Mutating a nanobody against phosphoenolpyruvate-protein phosphotransferase

The target is phosphoenolpyruvate-protein phosphotransferase from Enterobacterales, possibly just one domain of it.

Target sequence: MPLIVEFTCELPNGVHARPASHVETLCNTFTSQIEWHNLRTDRKGSAKSALALIGTDTLAGDHCQLVISGADEQVACQRLSQWLRDEFPLCDAPLAEIKKQRTGAASGVVDPAESADLPRP

Starting nanobody, numbered sequentially rather than by an antibody scheme: QLQLVESGGGLVQAGGSMRLSCAASGFLLKDWSGWHRQAPGKQRELVAKIDGGGTGYDDSVKGRFTISRDNTKNTVYLQMNSLKVEDTAVYYCAAAVISGKIAVYYWGQGTQVTVSS

Computed backbone of the complex, before any changes:
């Protein structure tokens, strides 16, 4: 069974080229297959392809999953979970805005227990 | 490695009882835990869950199935009574590990339950 990481997209402009490039770059450091699933649109794409990520039409507030399977899936899951929590909300900002945002709290709350009730294999 | 291991499945006559067990290793069962099932040709469905707010059941199993969790054994159970042929399915244990705003879901490999008439 693959590992599943569930989260909400907190990017105000959604997953366009800049955030998609960051996801692609990080995910390509792992050998595991990593699929991005937008639960609102029911679109899926490899998280190792910025074009596939953009094709999921992920907008602010969308509930999403990363589906991770492979030899390094535990390491990938741990790193991606941490990155989604700490870095992803900031990845669409220019450097000056990133410094400004790091002095404030990120918004958005996902209740993983409720979101987990019906994972979609 | 982080994993869930189910046991206790098998063949049982209608009207009978069976207890499924699911032991977690590498993490503690303290947040959401549950049992899903998938009958041939059907989608996987949630059967029972247990979390900090208590237990919940699908209407088709209320009064017959009981979920419980033993934190000292890091194990979640499904007690199935008054079994029907319609309960025949592969039963999957699931659990969520919550870290801040992120949830990670783990699944067992499943255990077959077959109810004969």
């Amino acid at each position: 069974m693959p590992l599943i990481v569930e989260f909400t997209c907190e990017l105000p402009n959604g997953v366009h080229a800049r955030p998609a490039s960051h996801v692609e770059t990080l995910c390509n450091t792992f050998t595991s297959q990593i699929e991005w699933h937008n639960l609102r649109t029911d679109r899926k794409g490899s998280a190792k392809s910025a074009l596939a990520l953009i094709g999921t039409d992920t907008l602010a507030g969308d509930h999403c999953q990363l589906v991770i399977s492979g030899a390094d899936e535990q390491v990938a899951c741990q790193r991606l979970s941490q990155w989604l929590r700490d870095e992803f909300p900031l990845c669409d900002a220019p450097l000056a805005e990133i410094k400004k945002q790091r002095t404030g709290a990120a918004s958005g709350v996902v209740d993983p227990a409720e979101s987990a009730d019906l994972p979609r294999p | 490695q982080l994993q869930l291991v189910e046991s206790g499945g098998g063949l049982v006559q209608a009207g009978g009882s069976m207890r499924l067990s699911c032991a977690a290793s590498g993490f503690l069962l303290k947040d959401w835990s549950g049992w899903h099932r998938q009958a041939p040709g059907k989608q996987r469905e949630l059967v029972a869950k247990i979390d900090g707010g208590g237990t919940g059941y699908d209407d088709s199993v209320k009064g017959r199935f009981t979920i419980s969790r033993d934190n000292t054994k890091n194990t979640v159970y499904l007690q199935m009574n008054s079994l029907k042929v319609e309960d025949t399915a592969v039963y999957y244990c699931a659990a969520a590990v919550i870290s801040g705003k992120i949830a990670v879901y783990y699944w067992g490999q499943g255990t077959q339950v077959t109810v004969s008439s």

All structures and binding effects here are computed, not measured, and may be mistaken.

The first candidate makes the nanobody mutations W32->M, K101->F, I102->V and A103->N. Predicted affinity falls sharply. In the starting design, which is our parent, K101 in the CDR3 loop forms a salt bridge with target E10, and I102 nestles against target F7, S81, L84 and R85. Nanobody A103 shares a backbone hydrogen bond with target E6, while W32 in CDR1 touches target A113. Phenylalanine cannot form a salt bridge and valine has less reach than isoleucine, but no reliable bound structure emerges to show which change matters.

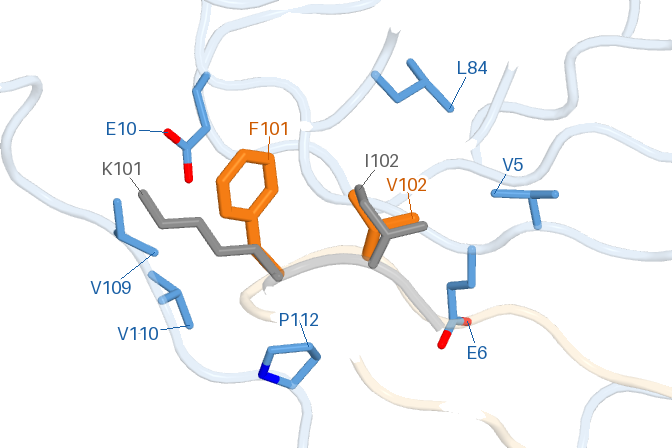
K101->F and I102->V near target V5, E10 and L84, with old side chains in gray, new ones in orange and target residues in blue. In every panel, a dashed line is a polar contact in that particular model; only those that persist from model to model count as bonds in the text.

Next come A96->G and Y105->G, both in CDR3, and the result is a large predicted loss. The parent's A96 has no lasting contact, but its Y105 lies against target I4, E6 and P112 and hydrogen-bonds to each. Glycine removes that ring and makes the loop more flexible, either of which could explain why the candidate has no well-defined pose.

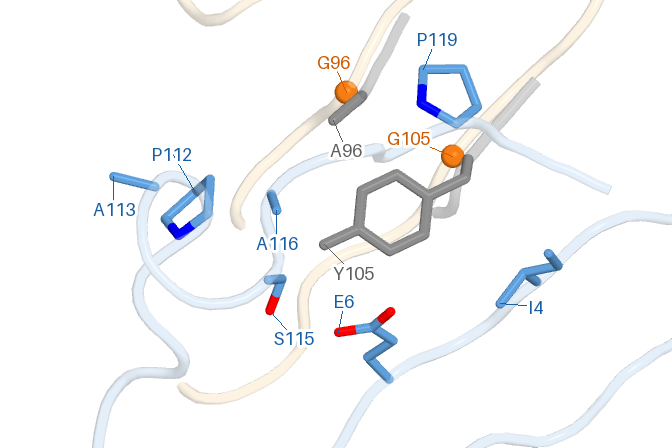
Y105->G and A96->G, with target I4, E6 and P112.

Combining W32->G, I98->A, I102->F and Y105->F is predicted to diminish binding greatly. Phenylalanine keeps the ring at nanobody position 105 but lacks the hydroxyl, and at 102 it puts a broad ring where isoleucine fits against the target helix carrying S81 and R85. The W32 side chain goes too, while I98 has no stable contact to lose. The new pose is too uncertain to tell these effects apart.

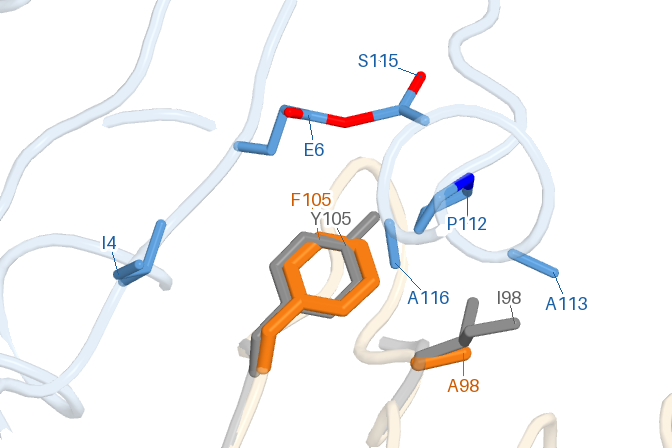
Y105->F and I98->A overlaid on the parent's pose, near target I4, E6 and P112.

With W32->F, S99->R, V104->W and Y105->N, computed binding goes far down. The parent's S99 hydrogen-bonds to target R85, so arginine there could bring like charges together. Its V104 rests on target V5 and C77, where tryptophan may be too big, and asparagine at 105 offers little to cover target I4. Without a dependable structure for the candidate, these remain guesses.

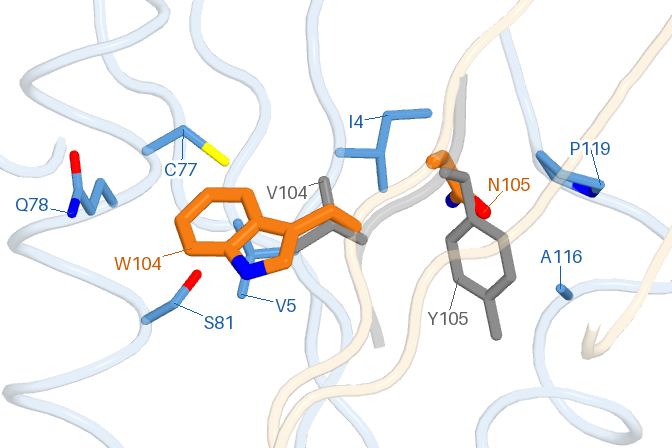
Y105->N and V104->W on the parent's pose, beside target I4, V5 and C77.

The CDR3 pair V104->I and Y106->V brings a large predicted gain. Nanobody I104 stays against target C77, though it gives up valine's contact with target V5, and V106 packs against target L3 as the tyrosine does in the parent. The nanobody shifts, taking W32 off target A113 and I102 off target S81. The contacts alone do not explain the gain; perhaps one or both branched side chains fit these nonpolar spots more snugly. This candidate becomes the parent.

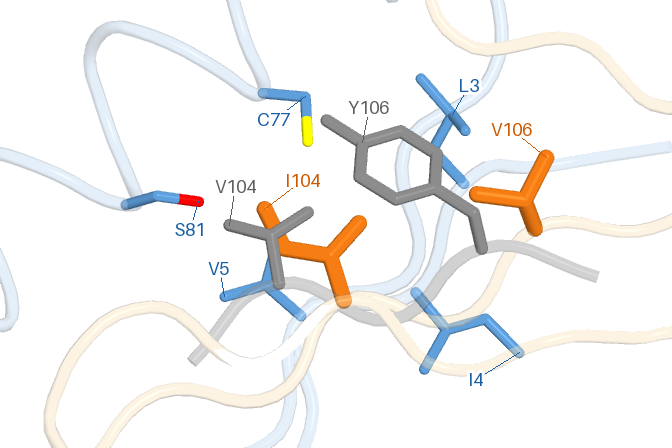
V104->I and Y106->V, with target L3, V5 and C77.

A candidate carrying I102->N, A103->R, I104->F and Y105->W sees predicted affinity drop steeply. It rewrites the stretch whose backbone pairs with the target strand at I4 and E6. Polar asparagine replaces a side chain lying on target F7, L84 and R85, and the next three nanobody residues all grow. No convincing pose results, and no single mutation can be blamed.

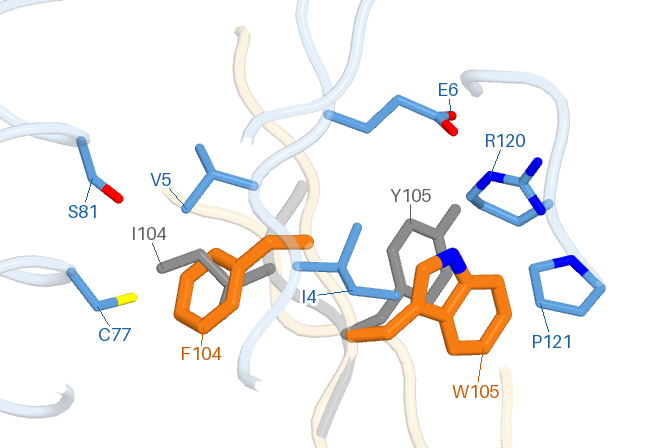
Y105->W and I104->F placed on the parent's pose, near target I4, E6 and C77.

On its own, I104->M is predicted to diminish binding substantially. Methionine keeps the contact with target C77 and reaches target S81, which nanobody I102 also regains. However, the pose moves and nanobody V106 comes away from target L3. A longer, more flexible side chain may hold the loop less well than isoleucine, even though it touches more of the target.

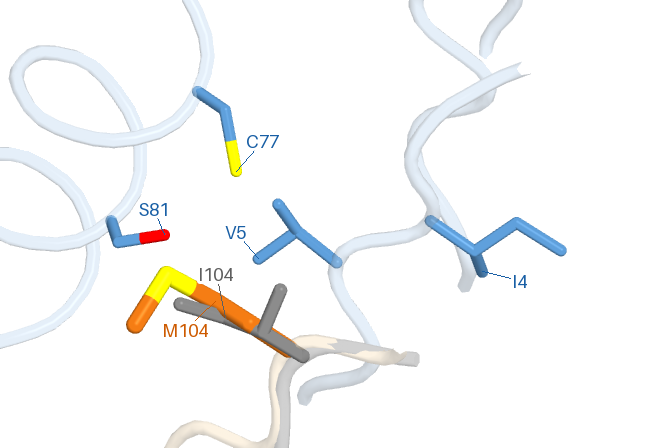
I104->M among target V5, C77 and S81.

At the same position, I104->S gives a large predicted loss. Serine is small and polar, so it probably cannot replace isoleucine's packing against target C77, and the nanobody no longer has a clear placement. Together with methionine, this suggests that both shape and nonpolar character matter here.

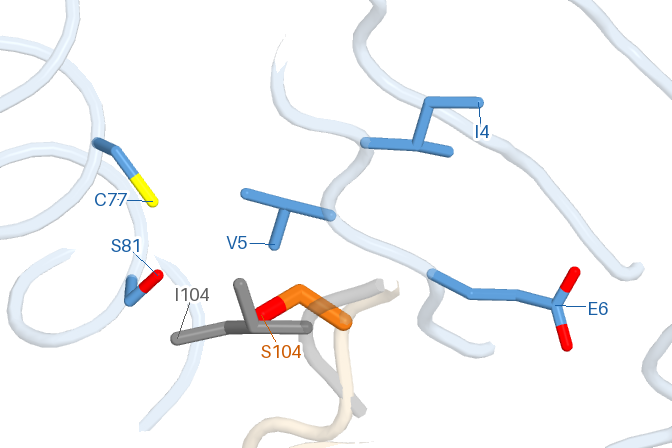
I104->S superimposed on the parent's pose, with target V5, C77 and S81.

G100->N, in CDR3, leaves computed binding about where it is. The parent's glycine only grazes target R85, whereas asparagine leans against it. Meanwhile the pose adjusts and nanobody S99 loses its hydrogen bond to that same arginine, so the effects may cancel. The mutation is not kept.

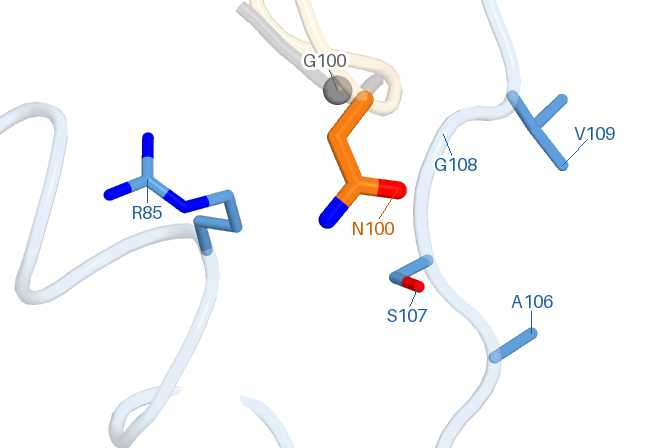
G100->N near target R85 and V109, with the parent laid onto the new pose.

When I98->L is paired with Y105->D, predicted affinity falls a long way. Nanobody I98 has no persistent partner, while Y105 covers target I4 and E6. Aspartate is therefore the likelier cause, since it removes the ring and puts a negative charge near a glutamate, but there is no trustworthy pose to confirm this.

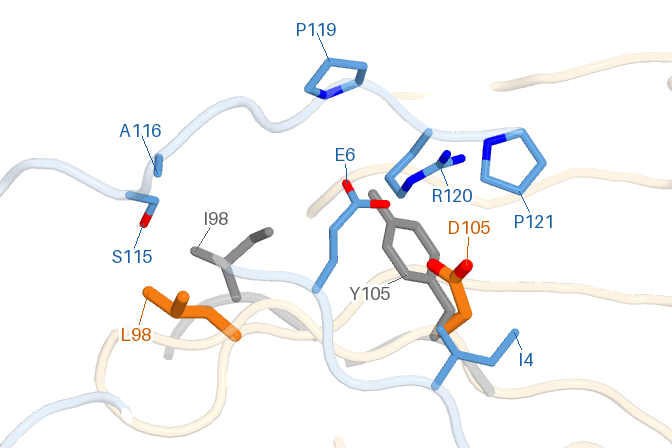
Y105->D and I98->L on the parent's pose, with target I4, E6 and S115.

The next candidate has W32->V, I98->H, Y105->D and V106->M, and computed binding goes down heavily. The nanobody is modelled in a different pose altogether. Its V32 meets target L51 and I54, its H98 hydrogen-bonds to target R43 and G55, and its D105 sits on target S49. Nanobody M106 finds nothing to replace target L3. These new contacts apparently do not make up for leaving the original strand.

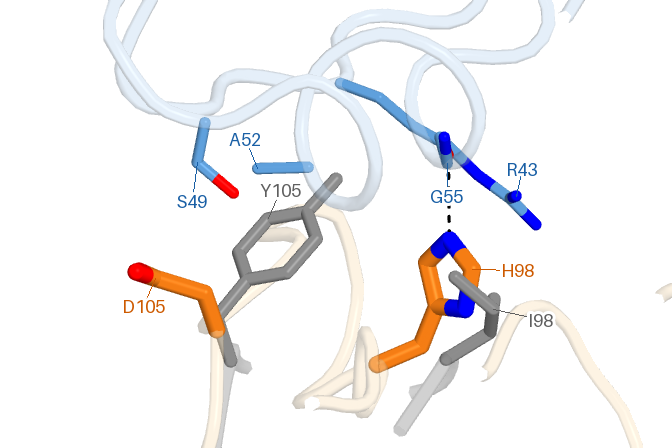
Y105->D and I98->H near target R43, S49 and G55, with the parent laid onto the new pose.

Y105->W alone is predicted to boost binding. Tryptophan retains the backbone hydrogen bond to target I4 and the packing on target I4 and E6, then adds a hydrogen bond to E6 and contact with target P112. As the pose shifts, nanobody A96 and I98 also meet P112, and K101 reaches target V109. The larger ring probably helps by offering more surface while still carrying a hydrogen-bond donor. Its earlier appearance alongside three other mutations masked this benefit. W105 joins the parent.

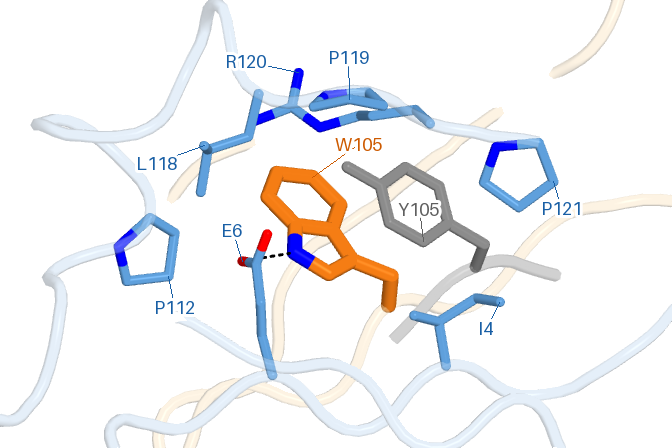
Y105->W, with target I4, E6 and P112.

Making I104->T together with the reversal W105->Y produces a large predicted loss. The reversal gives up tryptophan's broader contact, but the previous parent also has Y105 and holds a defined pose, which this candidate lacks. That points to threonine. It branches next to the backbone as isoleucine does, yet it is smaller, and its hydroxyl likely suits the surface around target C77 poorly.

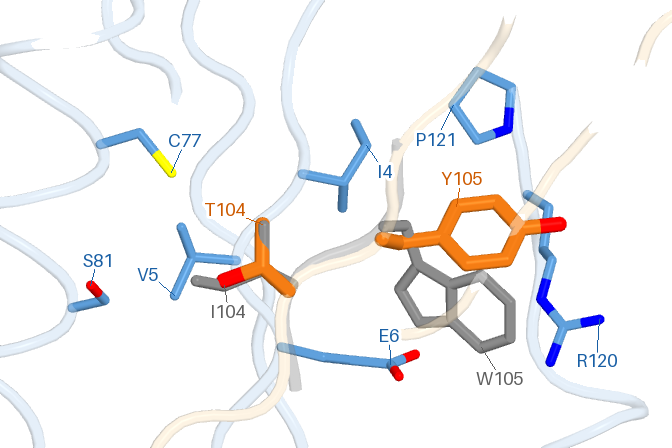
W105->Y and I104->T overlaid on the parent's pose, beside target I4, E6 and C77.

With I98->Y, S99->Q, G100->R and A103->V, predicted affinity rises. Nanobody R100 forms a salt bridge with target D86 and lies against target R85, despite their like charges. Its neighbor Q99 preserves the hydrogen bond to R85, and V103 preserves the backbone bond to target E6. Nanobody positions 96, 98 and 103 all leave target P112, with Y98 merely brushing target S115. Elsewhere, K101 trades packing on target V109 for E10, and I102 trades target L84 for V5. The new salt bridge is a plausible contributor, but it is not tested alone. All four mutations pass into the parent.

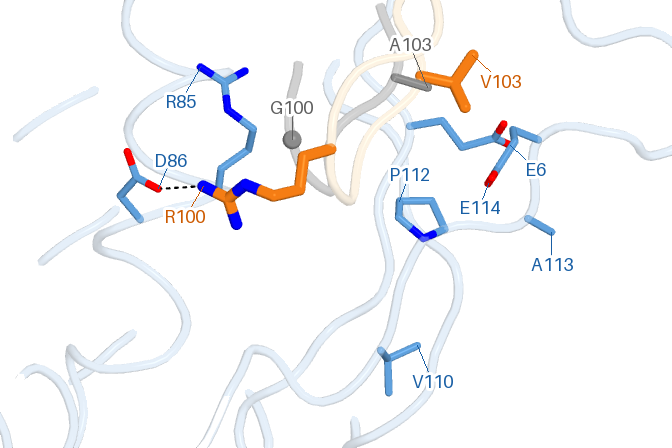
A103->V and G100->R, with target E6, R85 and D86.

The set W32->Y, Y98->L, K101->V and I104->Y is predicted to diminish binding severely. The parent's K101 has a salt bridge to target E10 and a hydrogen bond to the backbone of target R85, and valine's side chain can supply neither. Tyrosine at 104 may crowd target C77, and at 32 it offers a smaller ring to target P119. The bound arrangement is unresolved, so the blame cannot be divided.

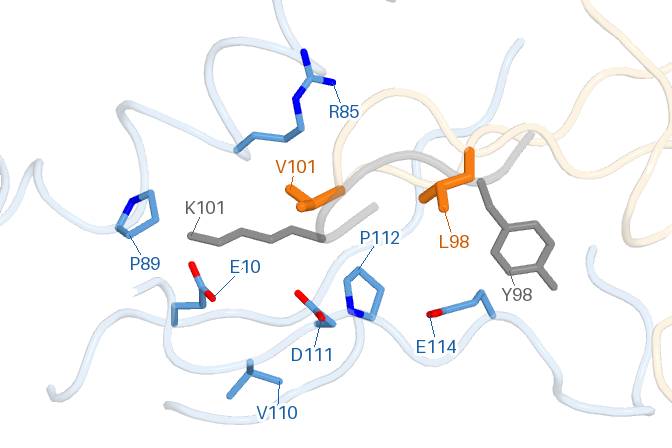
K101->V and Y98->L on the parent's pose, near target E10, R85 and P112.

After Q99->Y, R100->Y, V103->I and I104->R, computed binding goes down sharply. Tyrosine at 100 cannot keep the salt bridge to target D86, and at 99 it may disturb the hydrogen bond to target R85. Arginine at 104 brings length and charge to the nonpolar contact with target C77. Any of these could contribute, as no credible pose is found.

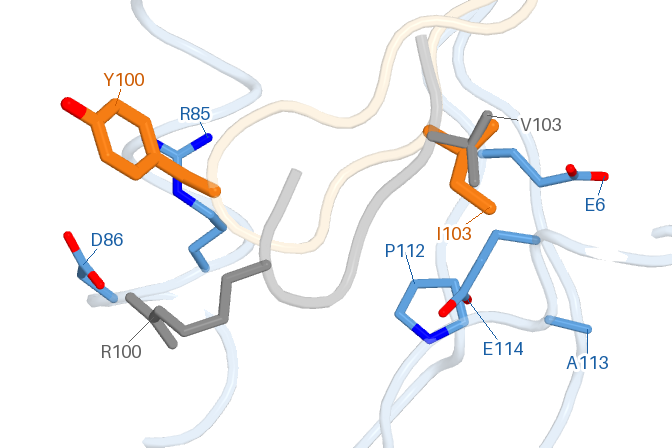
V103->I and R100->Y placed on the parent's pose, with target E6, R85 and D86.

The single mutation I102->R causes a large predicted loss. In the parent, I102 tucks between V5 on the target's strand and S81 and R85 on its helix. Arginine is probably too long and polar for that space and may be repelled by target R85, although the candidate's own pose is uncertain.

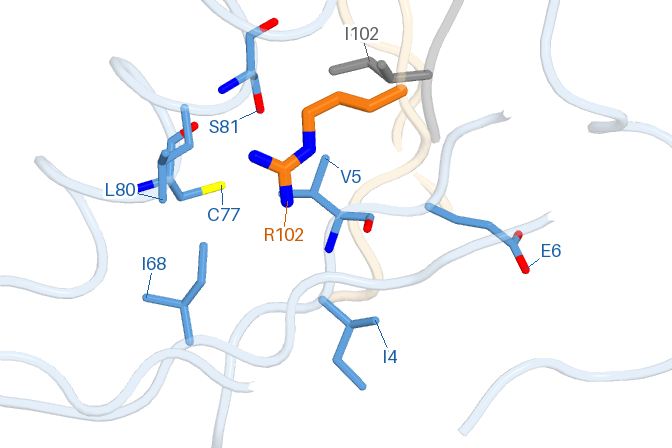
I102->R superimposed on the parent's pose, near target V5, C77 and S81.

The best design overall carries I98->Y, S99->Q, G100->R, A103->V, V104->I, Y105->W and Y106->V, all in CDR3. Its predicted binding is far better than the starting nanobody's, and its interface is modelled with confidence.

Final sequence: QLQLVESGGGLVQAGGSMRLSCAASGFLLKDWSGWHRQAPGKQRELVAKIDGGGTGYDDSVKGRFTISRDNTKNTVYLQMNSLKVEDTAVYYCAAAVYQRKIVIWVWGQGTQVTVSS

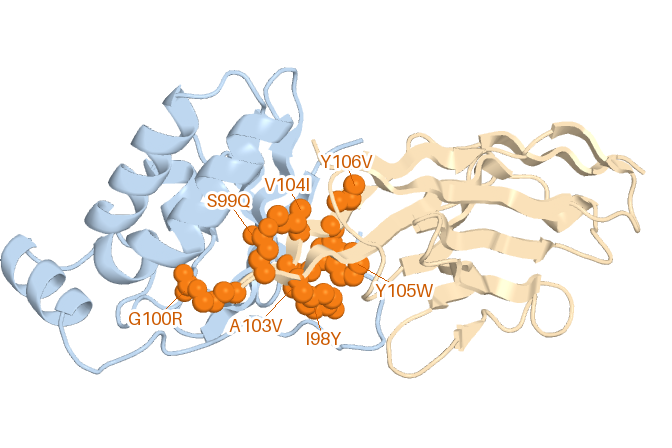
The whole final complex, with the target in pale blue, the nanobody in pale orange and side chains that differ from the start as orange spheres.

The predictions favor a CDR3 that runs along the target's N-terminal strand, with the backbone of nanobody positions 103 and 105 bonded to target E6 and I4. Position 105 does best with a large aromatic that can donate a hydrogen bond, and tryptophan beats tyrosine in a direct comparison. Positions 102, 104 and 106 suit branched nonpolar side chains: isoleucine between strand and helix, isoleucine on target C77 and valine on target L3, although the last two are only introduced together.

Around that core, the favored design is polar, with nanobody K101 paired to target E10, R100 to target D86 and Q99 to target R85. Outside CDR3, nanobody K49 forms a salt bridge with target D117, W32 and L46 rest on target P119, and Y92 and W107 meet target M1.

The clearest things to avoid in the nanobody, by these predictions, are arginine at 102 and methionine or a small polar residue at 104. Bulky residues at 104, loss of the ring at 105 and loss of the lysine at 101 also look unfavorable, though that evidence comes only from candidates with several mutations.